The surface this antibody Fv covers on elongation factor Tu from Pseudomonadota is a patch of strands and loops, with aromatic, aliphatic and charged side chains and a glycine-rich turn. Nothing here is measured: structures and binding effects alike are computational predictions.

The target, possibly a single domain of the protein: MPETFLAEIHLLSAEDGGRVGPLVSGEWRTVLGIKDEHWSARMQFDDAPAPGECFRATVQLLVPEAKQHFLAGAKFTVWEGGTKGVGHVLPPAL

The starting design: VH: QVQLQQSGAELVKPGASVKLSCKASGYISTLSAMQWVKQRPGQGLEWIGEIFAGFDLDNYNQKFKGKATLTVDTSSSTAYMQLSSLTSEDSAVYYCANNRNQVDYWGQGTTLTVSS VL: DVVMTQTPLSLPVSLGDQASISCRSSQSLLSDEGDNYLHWYLQKPGQSPKLLIYKASNRASGVPDRFSGSGSGTDFTLKISRVEAEDLGVYFCSQGFWPPITFGGGTKLEIK

The predicted pose of the binder on its target:
Amino acid sequence: MPETFLAEIHLLSAEDGGRVGPLVSGEWRTVLGIKDEHWSARMQFDDAPAPGECFRATVQLLVPEAKQHFLAGAKFTVWEGGTKGVGHVLPPAL
Amino acid sequence: QVQLQQSGAELVKPGASVKLSCKASGYISTLSAMQWVKQRPGQGLEWIGEIFAGFDLDNYNQKFKGKATLTVDTSSSTAYMQLSSLTSEDSAVYYCANNRNQVDYWGQGTTLTVSS
Amino acid sequence: DVVMTQTPLSLPVSLGDQASISCRSSQSLLSDEGDNYLHWYLQKPGQSPKLLIYKASNRASGVPDRFSGSGSGTDFTLKISRVEAEDLGVYFCSQGFWPPITFGGGTKLEIK
């Protein structure tokens, strides 16, 4: 079973070294950096967030066991050719 | 325009620690990363890590975990890198760098020599 | 870690010649959105590295159009159509798609 967690993602602005264009497909395949480890992930979200914006995503890790590193409040980098965003894990919805 | 001014050359003994600085002039967003890079003489470049002061977040190359510690003093716009337990393999030029508006800004480099 | 292999290590040229530098990565640098996260830097003697080409083919601001980058996936090329004296130095490719950021070993462009 795939395990997921909620996260808030802050896209870096293009001025700060982030993406130039928005995320338009409702999903984003990235690499998450946490405590000098990196984990492939797919995010899903309802909007088309632009650089500099914050958005909430459901995150699915390619290796489900890595979820043990992503506890609520944990901060991580989001990579797509260097760091394009930062995020933190949100508590599960109740 | 951003300029990054790094601290001067260091000559230190093995086993010591050193703290290198990188001061930004001009505006630097705390939401962007300050990056650090190592270059041994006549050799390529190694990425050490990055720090995002505005997110209280750092990210290290695993090769440098325990060797390098990155910090930022936002009030002075100065990034720091401490290198611990120095050996001759730590002798190198160290750069800080920041990307803004699709332009990489690099400091001039700090030469560190570890010599007995 | 992604290994970046540059060839040649040294490239002697005459002024006005075309120069070509190869960079190969041990893993694909092509994103799902079609971007190649491969960058080229020039380090002139006594200077820090300066970004030349980003995302395989985009010239950084102020870079002359005699510099061009091409390639995709794992194989990339930097070309200089007519070498000038100011182009001398060491060229590095880098990748940022896979953490950690890694660099090629460098190519020294020098006058023969």

Numbering runs sequentially along each chain, rather than by an antibody scheme. Each trial alters the running best, initially the starting design.

Is light-chain P99I predicted to be favourable or unfavourable for binding? Strongly unfavourable. This CDR-L3 proline rests against target V31, H38 and W79, and with isoleucine no reliable complex emerges. Both are nonpolar, so the ring's shape or its restraint on the backbone may be what matters.

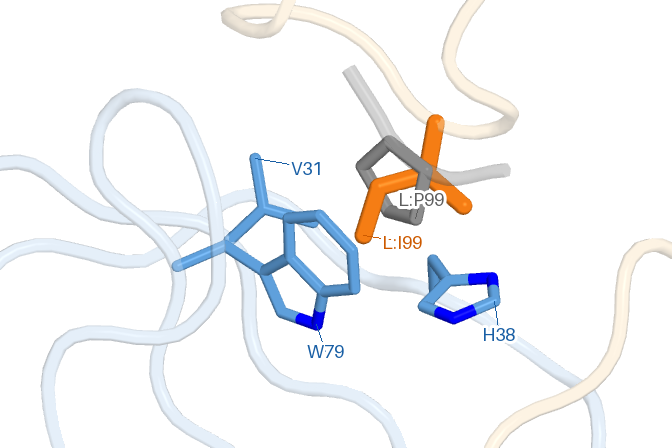
Light-chain P99I beside target V31, H38 and W79, with the old side chain gray, the new one orange and the target blue. In every panel, a dashed line is a polar contact in that particular model; the text counts only contacts that most of the models share.

Would light-chain W98L change the predicted binding? Yes, it strengthens it, and becomes the running best. The CDR-L3 tryptophan lies against target V31, whereas leucine only grazes V31 and W79, and light-chain Y37 loses its packing on target E80. Less contact does not explain a gain, though a smaller side chain may let the loop settle more easily.

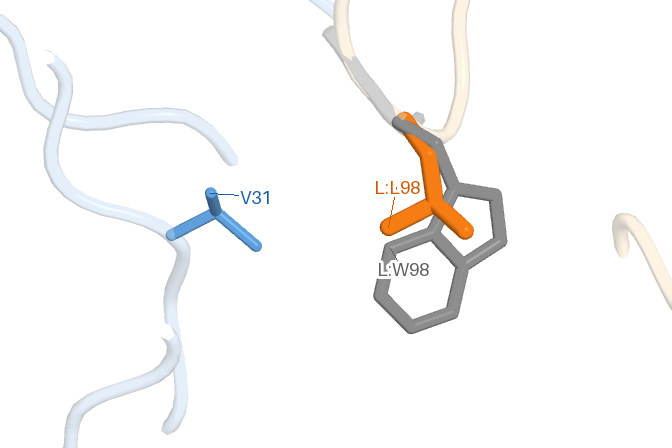
Light-chain W98L beside target V31.

After light-chain P99V, is the binder expected to attach better? No, far less well. Proline's fit against target V31, H38 and W79 gives way to an uncertain placement. Valine is close to proline in size, which suggests that isoleucine's bulk is not the whole problem.

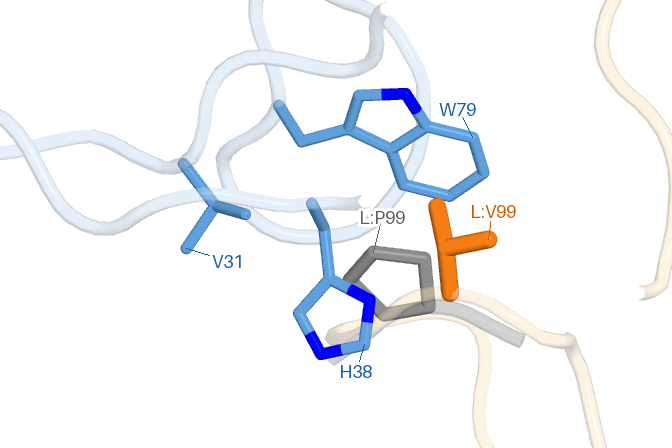
Light-chain P99V beside target V31, H38 and W79.

Is heavy-chain N101G favourable or unfavourable in the prediction? Unfavourable. This CDR-H3 asparagine touches target E15 and shares a backbone hydrogen bond with it, while the glycine variant cannot be placed with confidence. Glycine could still make that bond, so lost packing or a looser loop seems the likelier cause.

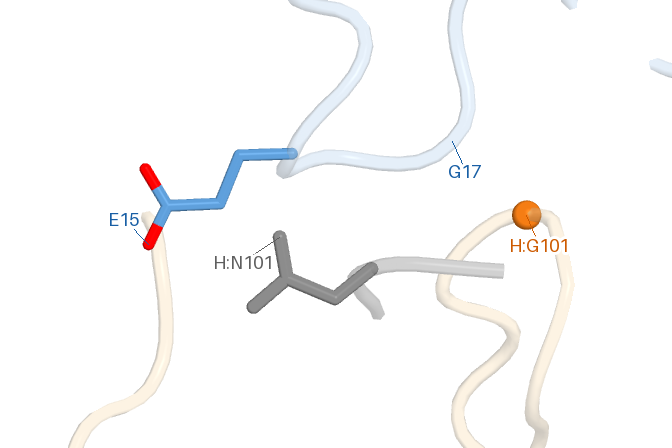
Light on side chain detail aside, heavy-chain N101G is laid onto the earlier design's pose near target E15 and G17.

Would light-chain P99I, now alongside light-chain L98, alter the modelled binding? Yes, it becomes far weaker. Proline still meets target V31, H38 and W79, and isoleucine again yields no dependable pose. A smaller neighbour apparently does not make the replacement tolerable.

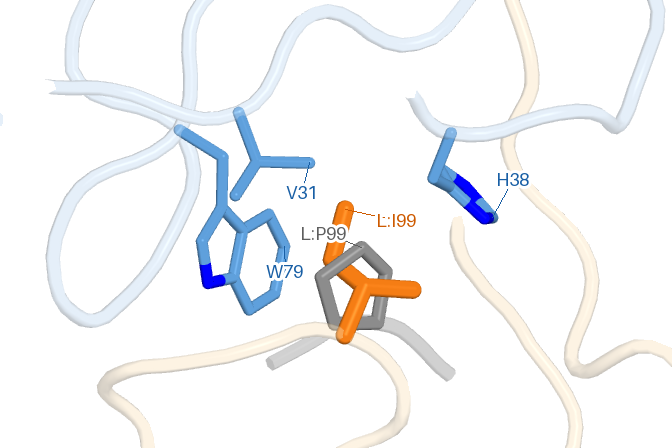
Light-chain P99I with target V31, H38 and W79.

With heavy-chain L31Y, N59Y and R100G plus light-chain P99F, is the binder predicted to attach better? No, much less well. Beforehand, heavy-chain L31 brushes target L12 and D16, heavy-chain N59 hydrogen-bonds to target H38, and heavy-chain R100 forms a salt bridge with target E15. The variant has no trustworthy pose. Losing the light-chain proline might suffice, but no single replacement can be blamed.

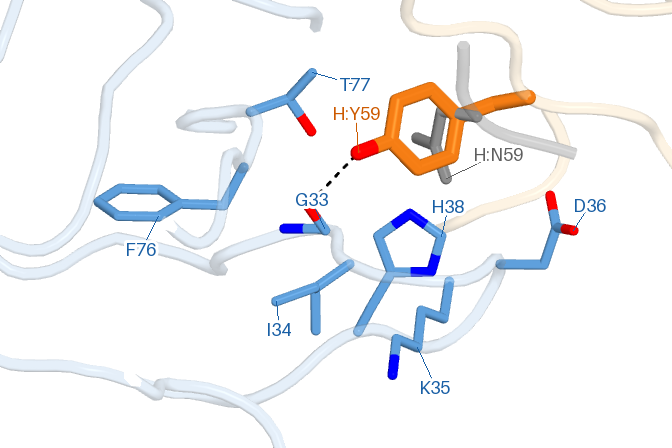
Heavy-chain N59Y among target residues including D36, H38, F76 and T77.

Is heavy-chain L57F expected to help or harm binding? It harms it greatly. The CDR-H2 leucine nestles against target K75, F76, T77 and V86, and phenylalanine leaves the complex unresolved. A broad, rigid ring probably cannot fit this spot on the strands.

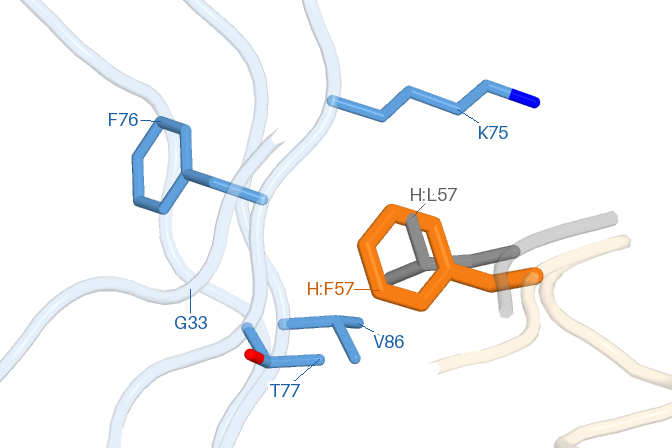
Heavy-chain L57F near target K75, F76, T77 and V86.

Would light-chain F97L make any difference to predicted binding? Essentially none, so the running best stands. Either side chain at this CDR-L3 position only skims target W79 and G81, suggesting that the ring contributes little.

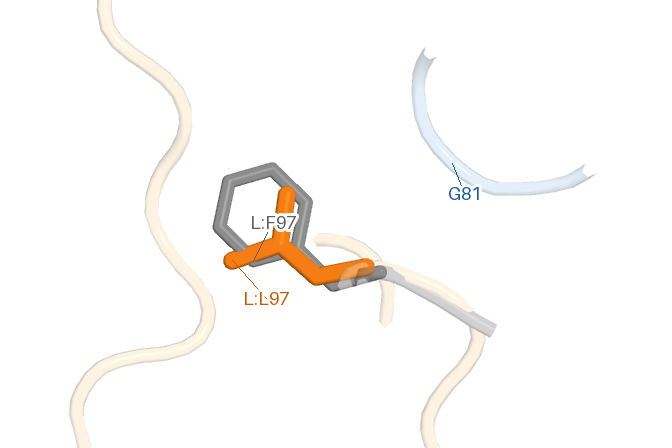
Light-chain F97L beside target G81.

Does the binder attach better in the model after light-chain G96T? Yes, and the replacement is carried forward. Threonine keeps this CDR-L3 glycine's backbone hydrogen bond to target G82 and adds packing on G81. Target glycines leave their backbone exposed, which plausibly suits a short, polar side chain.

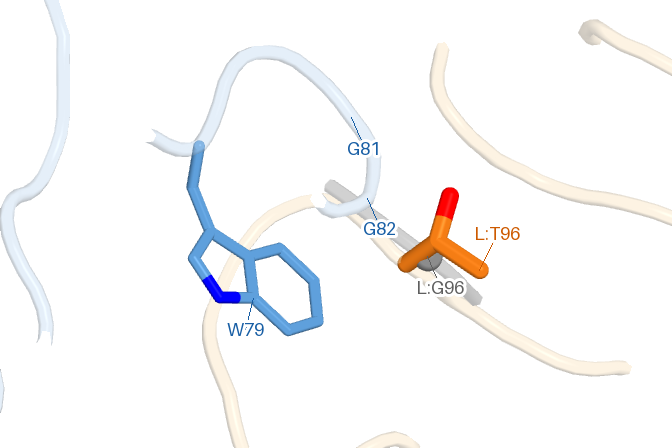
Light-chain G96T near target W79, G81 and G82.

Is light-chain Y37F computed to be favourable or unfavourable? Favourable, and it joins the running best. Both rings at this CDR-L1 position lie against target E80 and G81, so the contacts do not explain the gain. The hydroxyl appears dispensable in this setting.

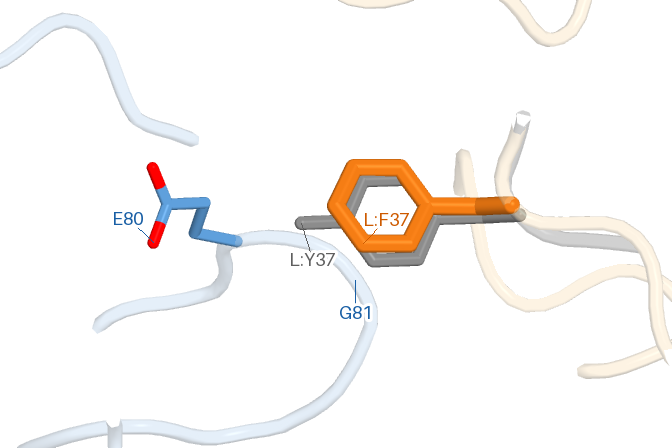
Light-chain Y37F beside target E80 and G81.

Would light-chain L98Q shift the expected binding? Yes, it weakens it. Glutamine, like leucine, makes only glancing contact with target V31 and W79. Those nonpolar neighbours may be poor company for an amide that needs hydrogen-bond partners.

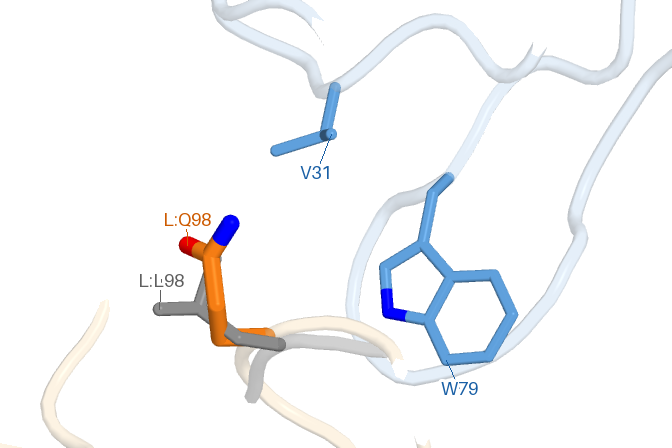
Light-chain L98Q near target V31 and W79.

After light-chain E33P, is attachment predicted to improve? No, it worsens. The CDR-L1 glutamate sits near the like charge of target E80, which proline just brushes. Despite that relief, light-chain T96 loses a hydrogen bond to the backbone of target G81. Proline may distort the loop, and it cannot pair with target R19 as glutamate does in the starting design.

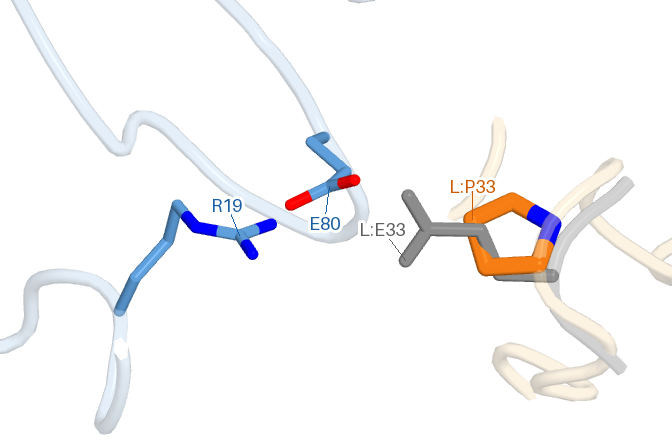
Light-chain E33P near target R19 and E80.

Are heavy-chain E50D, F52I and L57G with light-chain P99L favourable or unfavourable for modelled binding? Highly unfavourable. In the running best, heavy-chain E50 and F52 meet target T83 through a hydrogen bond and packing respectively, heavy-chain L57 rests on target K75, T77 and V86, and light-chain P99 on target H38 and W79. No credible complex remains. Trimming CDR-H2 and removing the proline could both cost binding, but their shares are unknown.

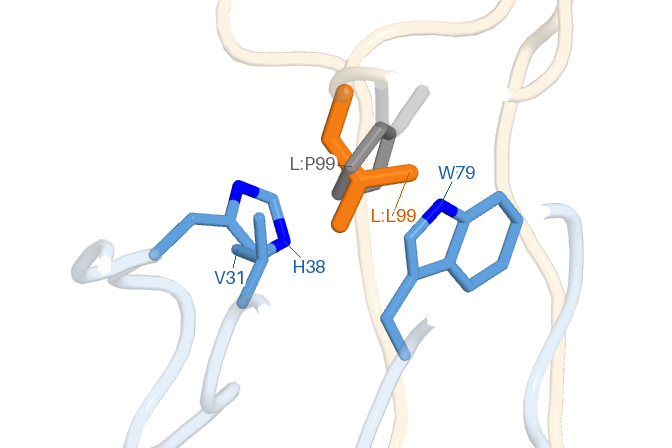
Light-chain P99L beside target V31, H38 and W79.

Would light-chain F37Q leave predicted binding any different? Yes, weaker. Glutamine still reaches target G81 but lacks the ring's contact with E80. Hydrogen bonds from heavy-chain N59 to target H38 and from light-chain T96 to target G81 also disappear. A flat ring may help seat the wider interface.

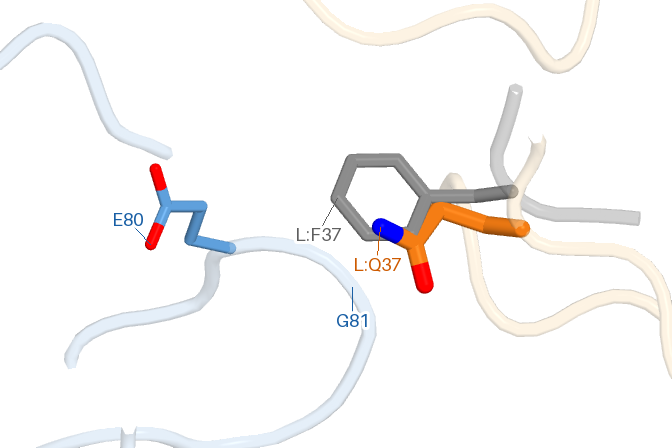
Light-chain F37Q beside target E80 and G81.

Is the binder expected to attach better after light-chain T96M? No, far less well. Methionine keeps threonine's backbone hydrogen bonds to target W79 and G82 and its packing on G81, but cannot hydrogen-bond to the G81 backbone through its side chain. Heavy-chain R100 also loses a salt bridge to target D16. A long, nonpolar group may suit this polar turn badly.

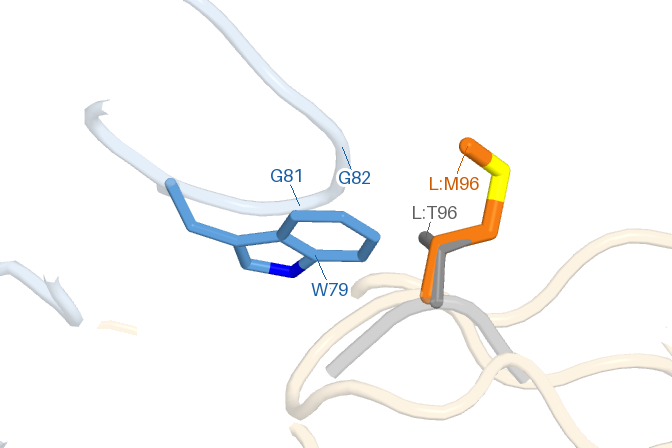
Light-chain T96M near target W79, G81 and G82.

Are heavy-chain D58T and N101Y with light-chain F37Y and F97S predicted to be favourable or unfavourable? Favourable, giving a new running best. Heavy-chain T58 removes a negative charge near target D36, and heavy-chain Y101 packs on target V20 in place of the contacts with E15. Light-chain Y37 returns, now hydrogen-bonding to target E80, while light-chain S97 retains a backbone bond to target W79. Heavy-chain K65 and R100 lose salt bridges to target D36 and D16 respectively. Reduced repulsion and new contacts may outweigh these losses, but the credit belongs to the set.

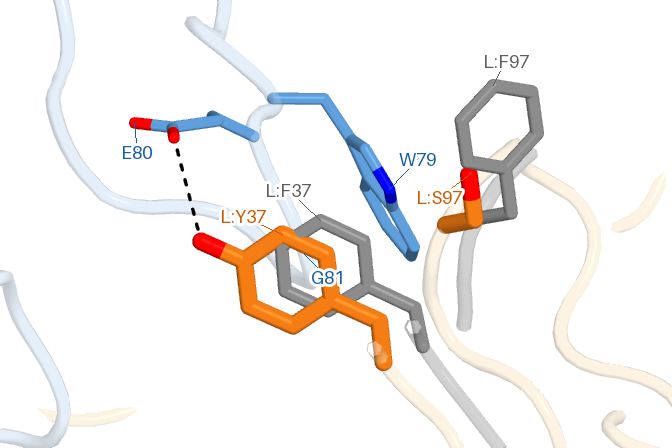
Light-chain F37Y and F97S near target W79, E80 and G81.

Would light-chain T96Q change the computed binding? No, hardly at all, and threonine stays. Glutamine preserves the backbone bonds to target W79 and G82 and the packing on G81, while dropping the side-chain bond to G81. Methionine's penalty is therefore hard to pin on that bond or on length alone. Polarity may matter, although the surrounding design has also changed.

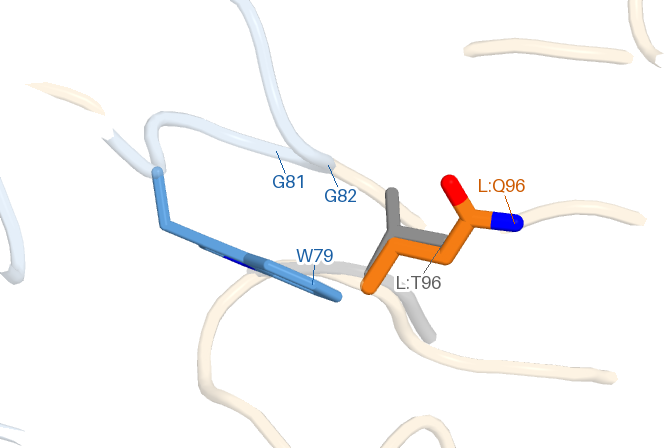
Light-chain T96Q near target W79, G81 and G82.

After light-chain P99D, is the binder predicted to attach better? No, much less well, with no convincing pose. Aspartate removes the ring that meets target V31, H38 and W79 and brings charge to a largely nonpolar site. Since nonpolar replacements also fare badly, losing proline itself is the likely common cause.

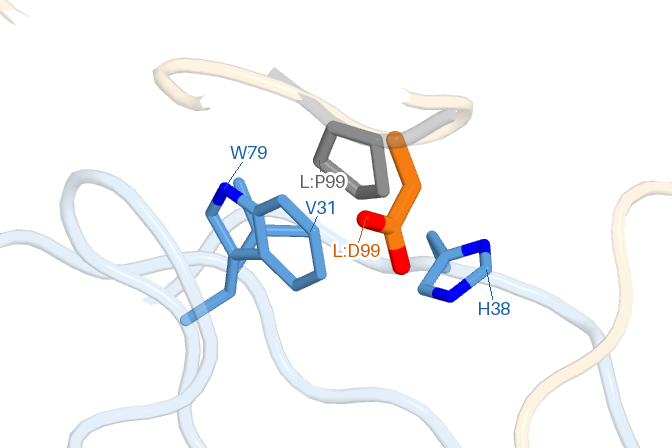
Light-chain P99D laid onto the earlier design's pose near target V31, H38 and W79.

The overall best carries heavy-chain D58T and N101Y and light-chain G96T, F97S and W98L, with light-chain Y37 restored. It is predicted to bind far better than the starting design, through a confidently modelled interface.

Its sequence: VH: QVQLQQSGAELVKPGASVKLSCKASGYISTLSAMQWVKQRPGQGLEWIGEIFAGFDLTNYNQKFKGKATLTVDTSSSTAYMQLSSLTSEDSAVYYCANNRYQVDYWGQGTTLTVSS VL: DVVMTQTPLSLPVSLGDQASISCRSSQSLLSDEGDNYLHWYLQKPGQSPKLLIYKASNRASGVPDRFSGSGSGTDFTLKISRVEAEDLGVYFCSQTSLPPITFGGGTKLEIK

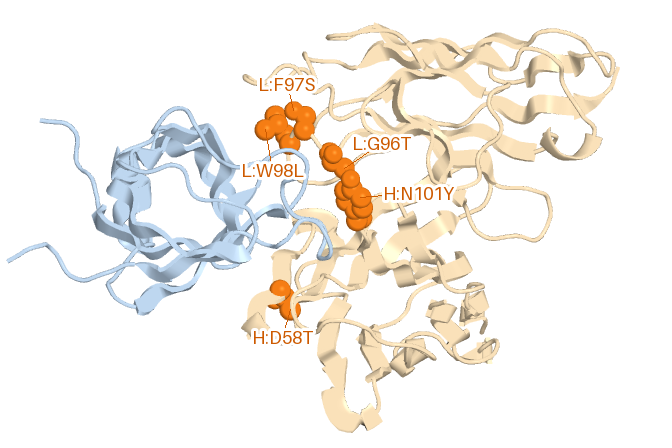
The whole final complex, with the target pale blue, the binder pale orange and side chains that differ from the start as orange spheres.

For this target, the predictions favour proline at light-chain 99 against target V31, H38 and W79, and leucine at heavy-chain 57 against target K75 and V86. At the target's W79 to G82 stretch, they favour backbone hydrogen bonds from CDR-L3, polar threonine or glutamine at light-chain 96, and an aromatic ring at light-chain 37. Light-chain 98 does best with a modest nonpolar side chain, while light-chain 97 seems tolerant.

Around this core, light-chain D32 and E33 pair with target R29 and R19, and heavy-chain F55 covers target H10, L12 and V86, though D32 and F55 are never varied. Tyrosine at heavy-chain 101 and an uncharged heavy-chain 58 have support only as part of a group. The predictions argue against replacing light-chain P99, against phenylalanine at heavy-chain 57 or glycine at heavy-chain 101, and, in the light chain, against methionine at 96, proline at 33 and glutamine at 37 or 98.